# Nanobody variants against a phosphopantetheine-binding protein

A tryptophan in a loop marks the site on this phosphopantetheine-binding protein where the nanobody is modelled to sit. Around it lie nonpolar side chains, accessible backbone and acidic residues from the neighboring helices.

Target sequence: MNSPWDPRFEALMRAALRLLEPDEPLLPDLPTTDYGLDSLAMVELLLGIEETYGIWIPDDVVEPGLFATPEMLWNTVAELCGSDSSSMT

Starting nanobody: EVQLVESGGGLVQPGRSLTLSCAASGFNVRYFAVGWYRQAPGKQRELVAAIPGDRIEYADSVKGRFTISRDNAKNSIYLQMNSLRPEDTALYYCAKILNPYGDWEDVSNVDYWGQGTQVTVSS

In silico complex, binder last:
Amino acid sequence: MNSPWDPRFEALMRAALRLLEPDEPLLPDLPTTDYGLDSLAMVELLLGIEETYGIWIPDDVVEPGLFATPEMLWNTVAELCGSDSSSMT
Amino acid sequence: EVQLVESGGGLVQPGRSLTLSCAASGFNVRYFAVGWYRQAPGKQRELVAAIPGDRIEYADSVKGRFTISRDNAKNSIYLQMNSLRPEDTALYYCAKILNPYGDWEDVSNVDYWGQGTQVTVSS
């Protein structure tokens, strides 16, 4: 109930947000750049997501605002994982 | 529920062509690694071709003769098989690959298999 994502996403986000303390909550609207998400960390986060969820994220999905908050990234990941032919991608 | 339904197999003469189709449901082929594998009689299942489009991989034995493609609008993948040889005779499977960064030749890295479509190349 407290977070919209599963524990695997939580772990990936915390690994990428180097300035977020372990006991600090990962808020859905947290401004990720204030917590140390730089260009390298973004690439590593995407690769971790792709490996964890078994998806391949096309370049046209990776836009600048994707990483702005944890919920924006999670909403995209969840949509990619939950899509099927009946969903008309 | 993930499903992969192959079609287009058949009996053909050497040197002819076939197109295999795989209709996917339960996932979007655009965002997952997918491919074709085959199993000849008495042999182990082996990779034939796999996508995503930027990183297309082919078995050496089919390079230049087979082409994998996908149609995101139809959520389908295809295998165009040209210049068919008797050694291409096999049951051909469509597959959803588990880890796109894993070894695509490793069949334990396949998440879901189709039922297969038989291709027989004989004179």

Residues are numbered sequentially along each chain, without an antibody numbering scheme. The tryptophan is the target's Trp56, and its backbone hydrogen-bonds to that of nanobody Tyr31. Every structure here, like every gain, loss or lack of change, is computed rather than measured. Each mutant carries replacements in the nanobody and is compared with the reference, the best design so far, from which it is made.

1. D54L replaces a CDR2 aspartate that grazes target Trp56. The predicted effect is negative. The mutant has no reliable pose, so contacts cannot explain why leucine is unfavorable beside an aromatic ring.

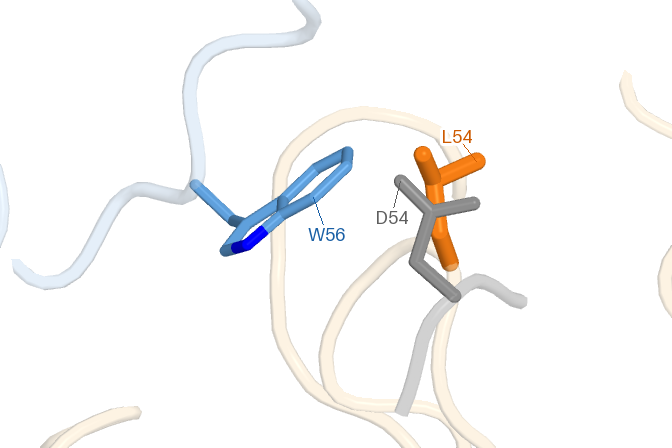
D54L overlaid on the reference pose, with the old side chain gray, the new one orange and target Trp56 blue. In every panel, a dashed line is a polar contact in that particular model; some don't hold up in repeat predictions, and the text doesn't count them.

2. Y31H/F32W/N99T alters Tyr31, which also rests on target Pro58 and Leu80; Phe32, which covers target Gly54 and Ile55; and Asn99, which brushes target Glu51. The mutant comes out behind in the prediction. Its placement is uncertain, and no single replacement can be blamed.

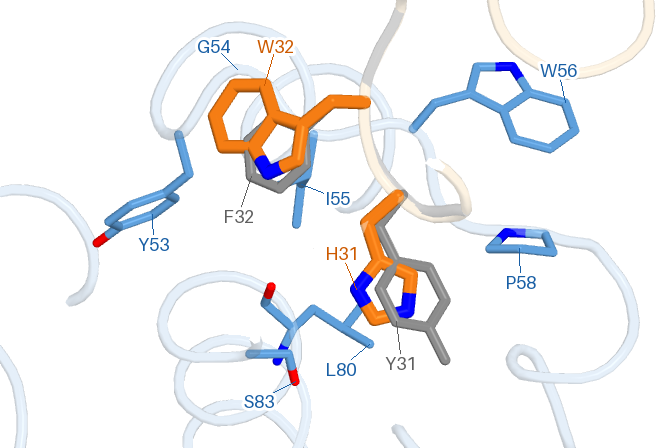
Y31H and F32W overlaid on the reference pose, near target Gly54, Ile55, Trp56, Pro58 and Leu80.

3. R30I removes a CDR1 arginine that lies against target Pro58 and forms a salt bridge with Asp60. Predicted binding is reduced. No dependable pose emerges, but isoleucine cannot pair with a carboxylate, so the missing charge is a likely cause.

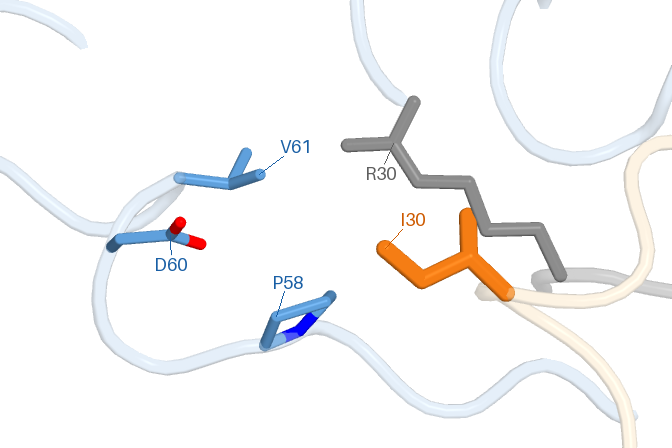
R30I beside target Pro58, Asp60 and Val61.

4. F27Y/R30T/N99V changes the same arginine along with Phe27 and Asn99, which lightly touch target Ser83 and Glu51, respectively. The combination is computed to be unfavorable, and its pose is unresolved. Losing the salt bridge may again contribute, although the other replacements could share the cost.

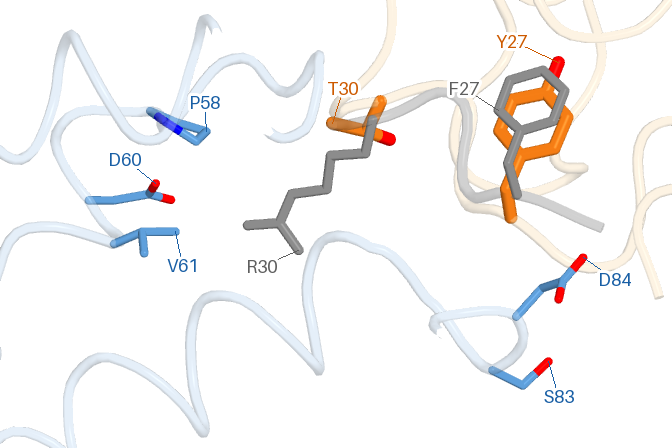
R30T and F27Y with target Pro58, Asp60, Ser83 and Asp84.

5. V29I/F32H/V107E replaces two valines that lack steady target contacts, and the phenylalanine over target Gly54 and Ile55. The predicted effect is negative. The model cannot place this mutant with confidence, and the three effects cannot be separated.

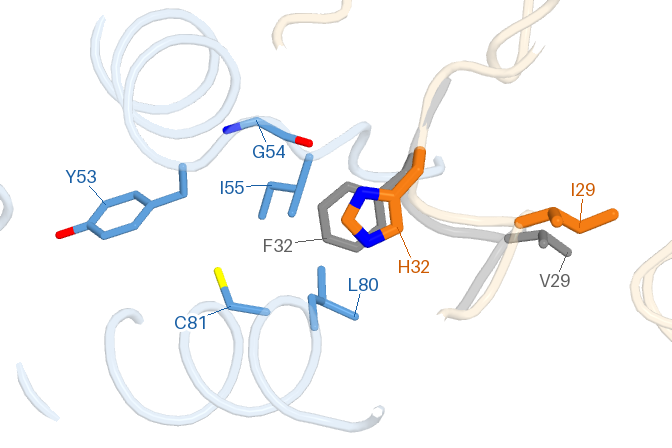
F32H and V29I near target Gly54, Ile55, Leu80 and Cys81.

6. P52V exchanges a CDR2 proline that sits against target Trp56. Predicted binding is improved, and the mutant becomes the reference. Valine keeps the same partner; its branched nonpolar side chain may fit the indole ring better, or the backbone may benefit from losing proline's constraint.

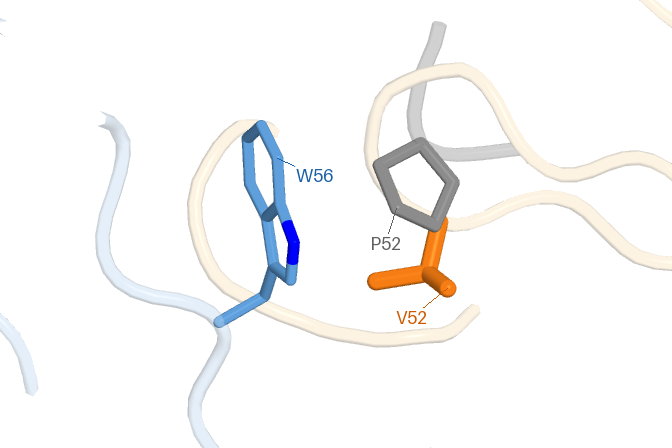
P52V beside target Trp56.

7. N28Q/L98I/P100Q alters Asn28, which has no steady partner, and two CDR3 residues at target Gly54: Leu98 grazes it and Pro100 rests on it. The mutant comes out far ahead in the prediction, and all three replacements join the reference. Gln28 hydrogen-bonds to the backbone of target Glu79 and Gln100 to target Glu50, while Ile98 still only grazes Gly54. The unchanged Asn99 now lies against target Glu51 and bonds to its backbone. Amide donors plausibly suit this acidic helix, but no replacement can take the credit alone.

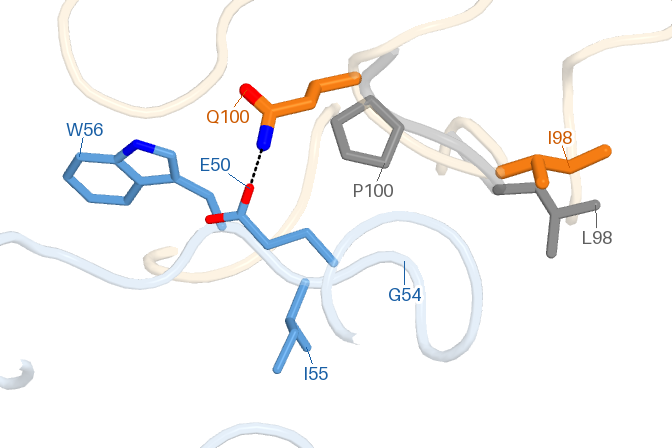
P100Q and L98I with target Glu50, Gly54, Ile55 and Trp56.

8. G102V adds a side chain at a CDR3 position with no steady target contact. The predicted effect is positive, and Val102 is carried forward. It makes no steady contact either, so the interface does not explain the gain; restricting the loop's flexibility is one possibility.

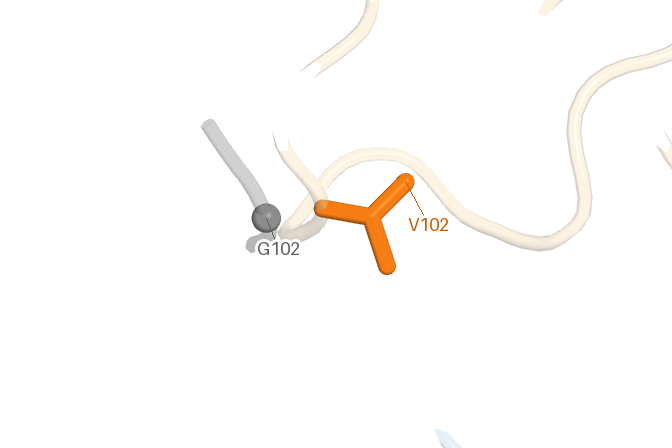
G102V, with no target residue close enough to be drawn.

9. Q28T/V52A/Q100I replaces the glutamines bonded to target Glu79 and Glu50, and the valine against Trp56. Predicted binding is greatly reduced. Thr28 and Ala52 have no steady partners, while Ile100 meets target Trp56 instead of Glu50. That new nonpolar contact apparently fails to offset the combined losses.

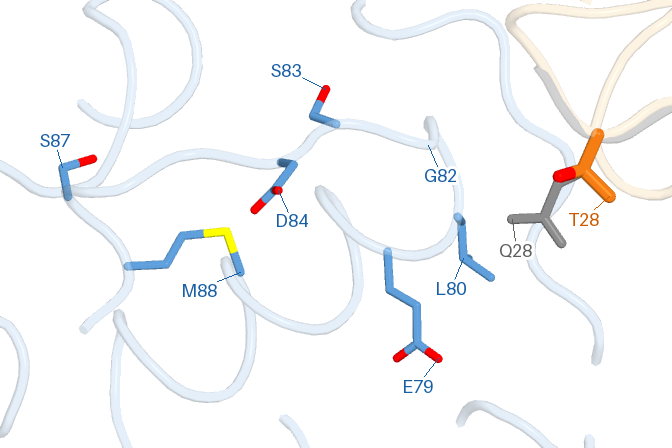
Q28T near target Glu79, Leu80, Gly82 and Ser83.

10. N99K replaces the asparagine that bonds to the backbone of target Glu51 and lies against Glu51 and Gly54. The mutant comes out behind in the prediction. Lys99 gains a salt bridge with Glu51, and Gln100 reaches target Trp56. However, the backbone bond disappears, and nanobody Tyr101 loses its hydrogen bond to target Glu50 and its packing against both glutamates. The charge pair seems worth less than the network it disturbs.

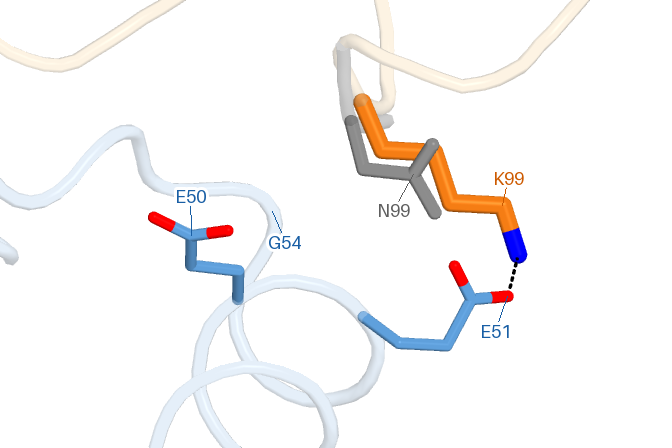
N99K with target Glu50, Glu51 and Gly54.

11. F27Y/Y31F/Q100Y changes Phe27, now without a steady partner; Tyr31, which meets target Trp56, Pro58 and Leu80; and Gln100, bonded to target Glu50. The predicted effect is strongly negative, with no trustworthy pose. A bulky ring may fit poorly at position 100, though this mutant does not isolate it.

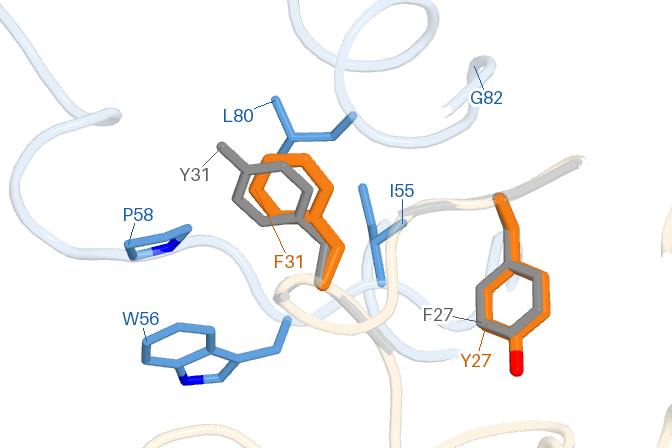
Y31F and F27Y overlaid on the reference pose, near target Trp56, Pro58, Leu80 and Gly82.

12. G53K puts lysine in place of a CDR2 glycine that skims target Trp56. It is computed to be highly unfavorable. Lys53 lies against the tryptophan, but nanobody Val52 no longer does, suggesting that the long side chain displaces a better nonpolar partner.

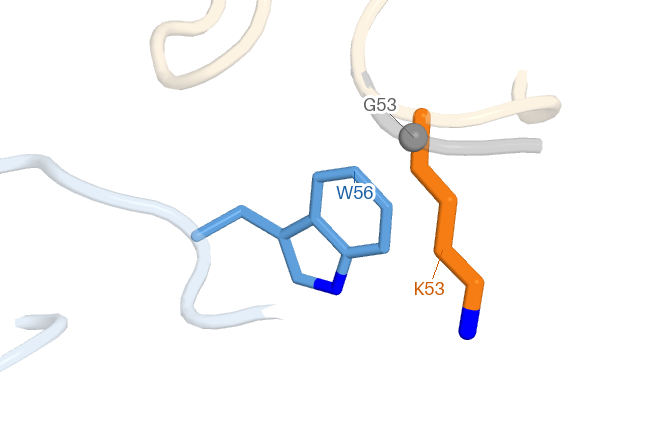
G53K beside target Trp56.

13. Q28N/G53W/Q100H replaces that glycine and the glutamines bonded to target Glu79 and Glu50. The mutant falls far behind in the prediction and cannot be placed reliably. Crowding at position 53 would agree with G53K, although the other replacements may also matter.

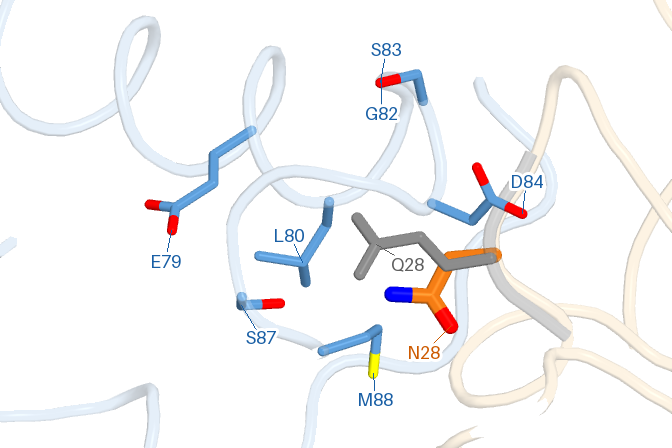
Q28N overlaid on the reference pose, near target Glu79, Leu80, Gly82 and Ser83.

14. F32T removes the ring that now covers target Gly54, Ile55 and Cys81. Predicted binding is essentially unchanged, and the reference keeps Phe32. Thr32 merely brushes Gly54, so the ring's contacts appear dispensable in this setting.

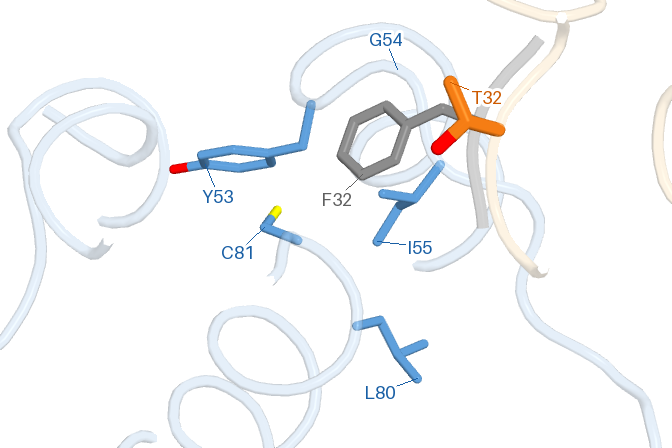
F32T with target Gly54, Ile55, Leu80 and Cys81.

15. Q28D substitutes a shorter, acidic residue for the glutamine bonded to the backbone of target Glu79. The predicted effect is about neutral, and Gln28 stays. Asp28 has no steady contact, which suggests that this hydrogen bond adds little and that the gain in mutant 7 owes more to CDR3.

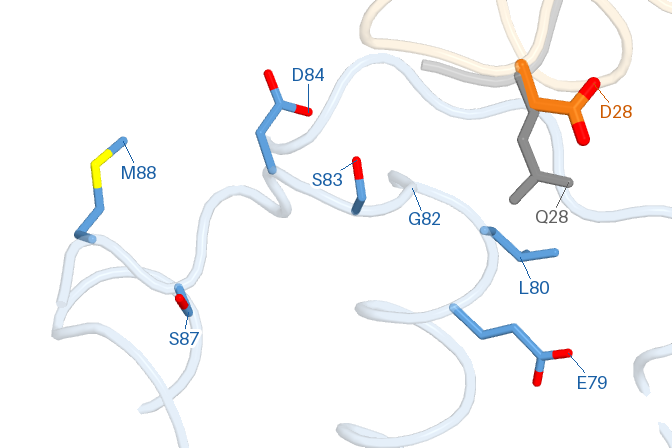
Q28D near target Glu79, Leu80, Gly82 and Ser83.

16. F32H puts a polar ring in place of the phenyl group over target Gly54, Ile55 and Cys81. Predicted binding is reduced. His32 retains only the Ile55 contact. Since threonine gives up more packing without penalty, the cost may lie in holding histidine's ring nitrogens against a nonpolar surface.

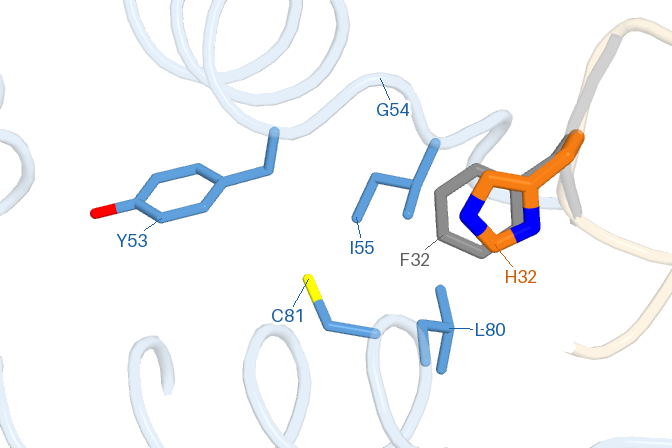
F32H with target Gly54, Ile55, Leu80 and Cys81.

17. Y31F removes the hydroxyl from the tyrosine that bonds to target Trp56 and rests on Pro58 and Leu80. The mutant comes out roughly level in the prediction, and Tyr31 is retained. Phe31 preserves all these contacts, presumably because they need only the backbone and ring. The loss in mutant 11 therefore probably involves its other replacements.

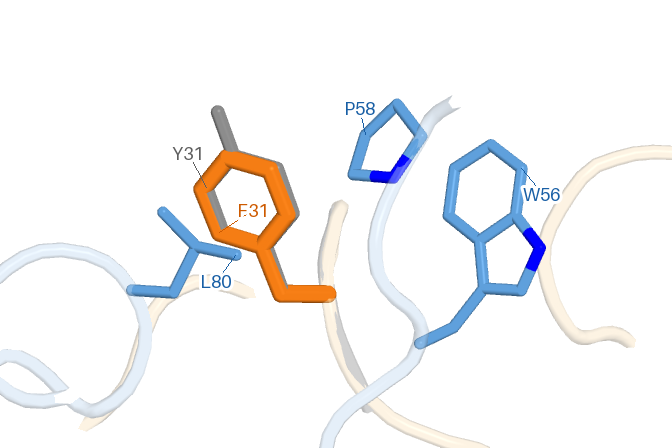
Y31F with target Trp56, Pro58 and Leu80.

The best design is mutant 8, which carries N28Q/P52V/L98I/P100Q/G102V and comes out far ahead of the starting nanobody in the prediction, with a confidently modelled interface.

Final nanobody: EVQLVESGGGLVQPGRSLTLSCAASGFQVRYFAVGWYRQAPGKQRELVAAIVGDRIEYADSVKGRFTISRDNAKNSIYLQMNSLRPEDTALYYCAKIINQYVDWEDVSNVDYWGQGTQVTVSS

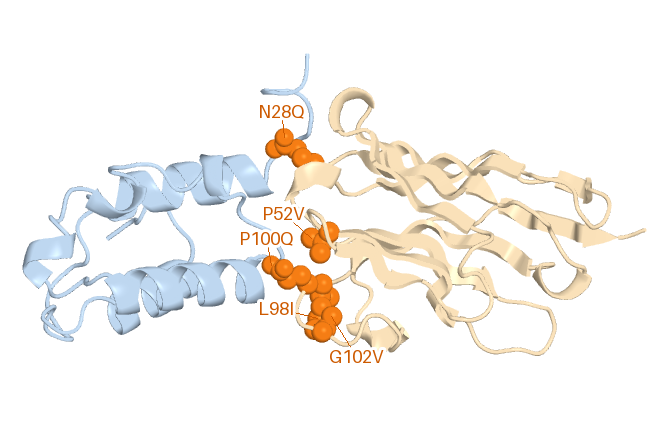
The final complex, with the target pale blue, the nanobody pale orange and the side chains that differ from the start as orange spheres.

The predictions favor a binder that combines nonpolar packing around target Trp56 with polar partners for the nearby acids. In CDR1, this means arginine at 30 facing target Asp60, and tyrosine or phenylalanine at 31, with its ring on Pro58 and Leu80 and its backbone paired with Trp56. In CDR2, they favor valine at 52 against the tryptophan, with glycine beside it at 53. In CDR3, Asn99, Gln100 and Tyr101 supply hydrogen bonds to target Glu50 and the Glu51 backbone, and valine is preferred to glycine at 102 despite lacking a steady contact.

Nanobody position 28 tolerates aspartate and position 32 tolerates threonine, so a visible contact is not always a necessary one. The predictions argue against isoleucine at 30, histidine at 32, a large residue at 53, leucine at 54 and lysine at 99, and more generally against gaining one contact at the expense of its neighbors.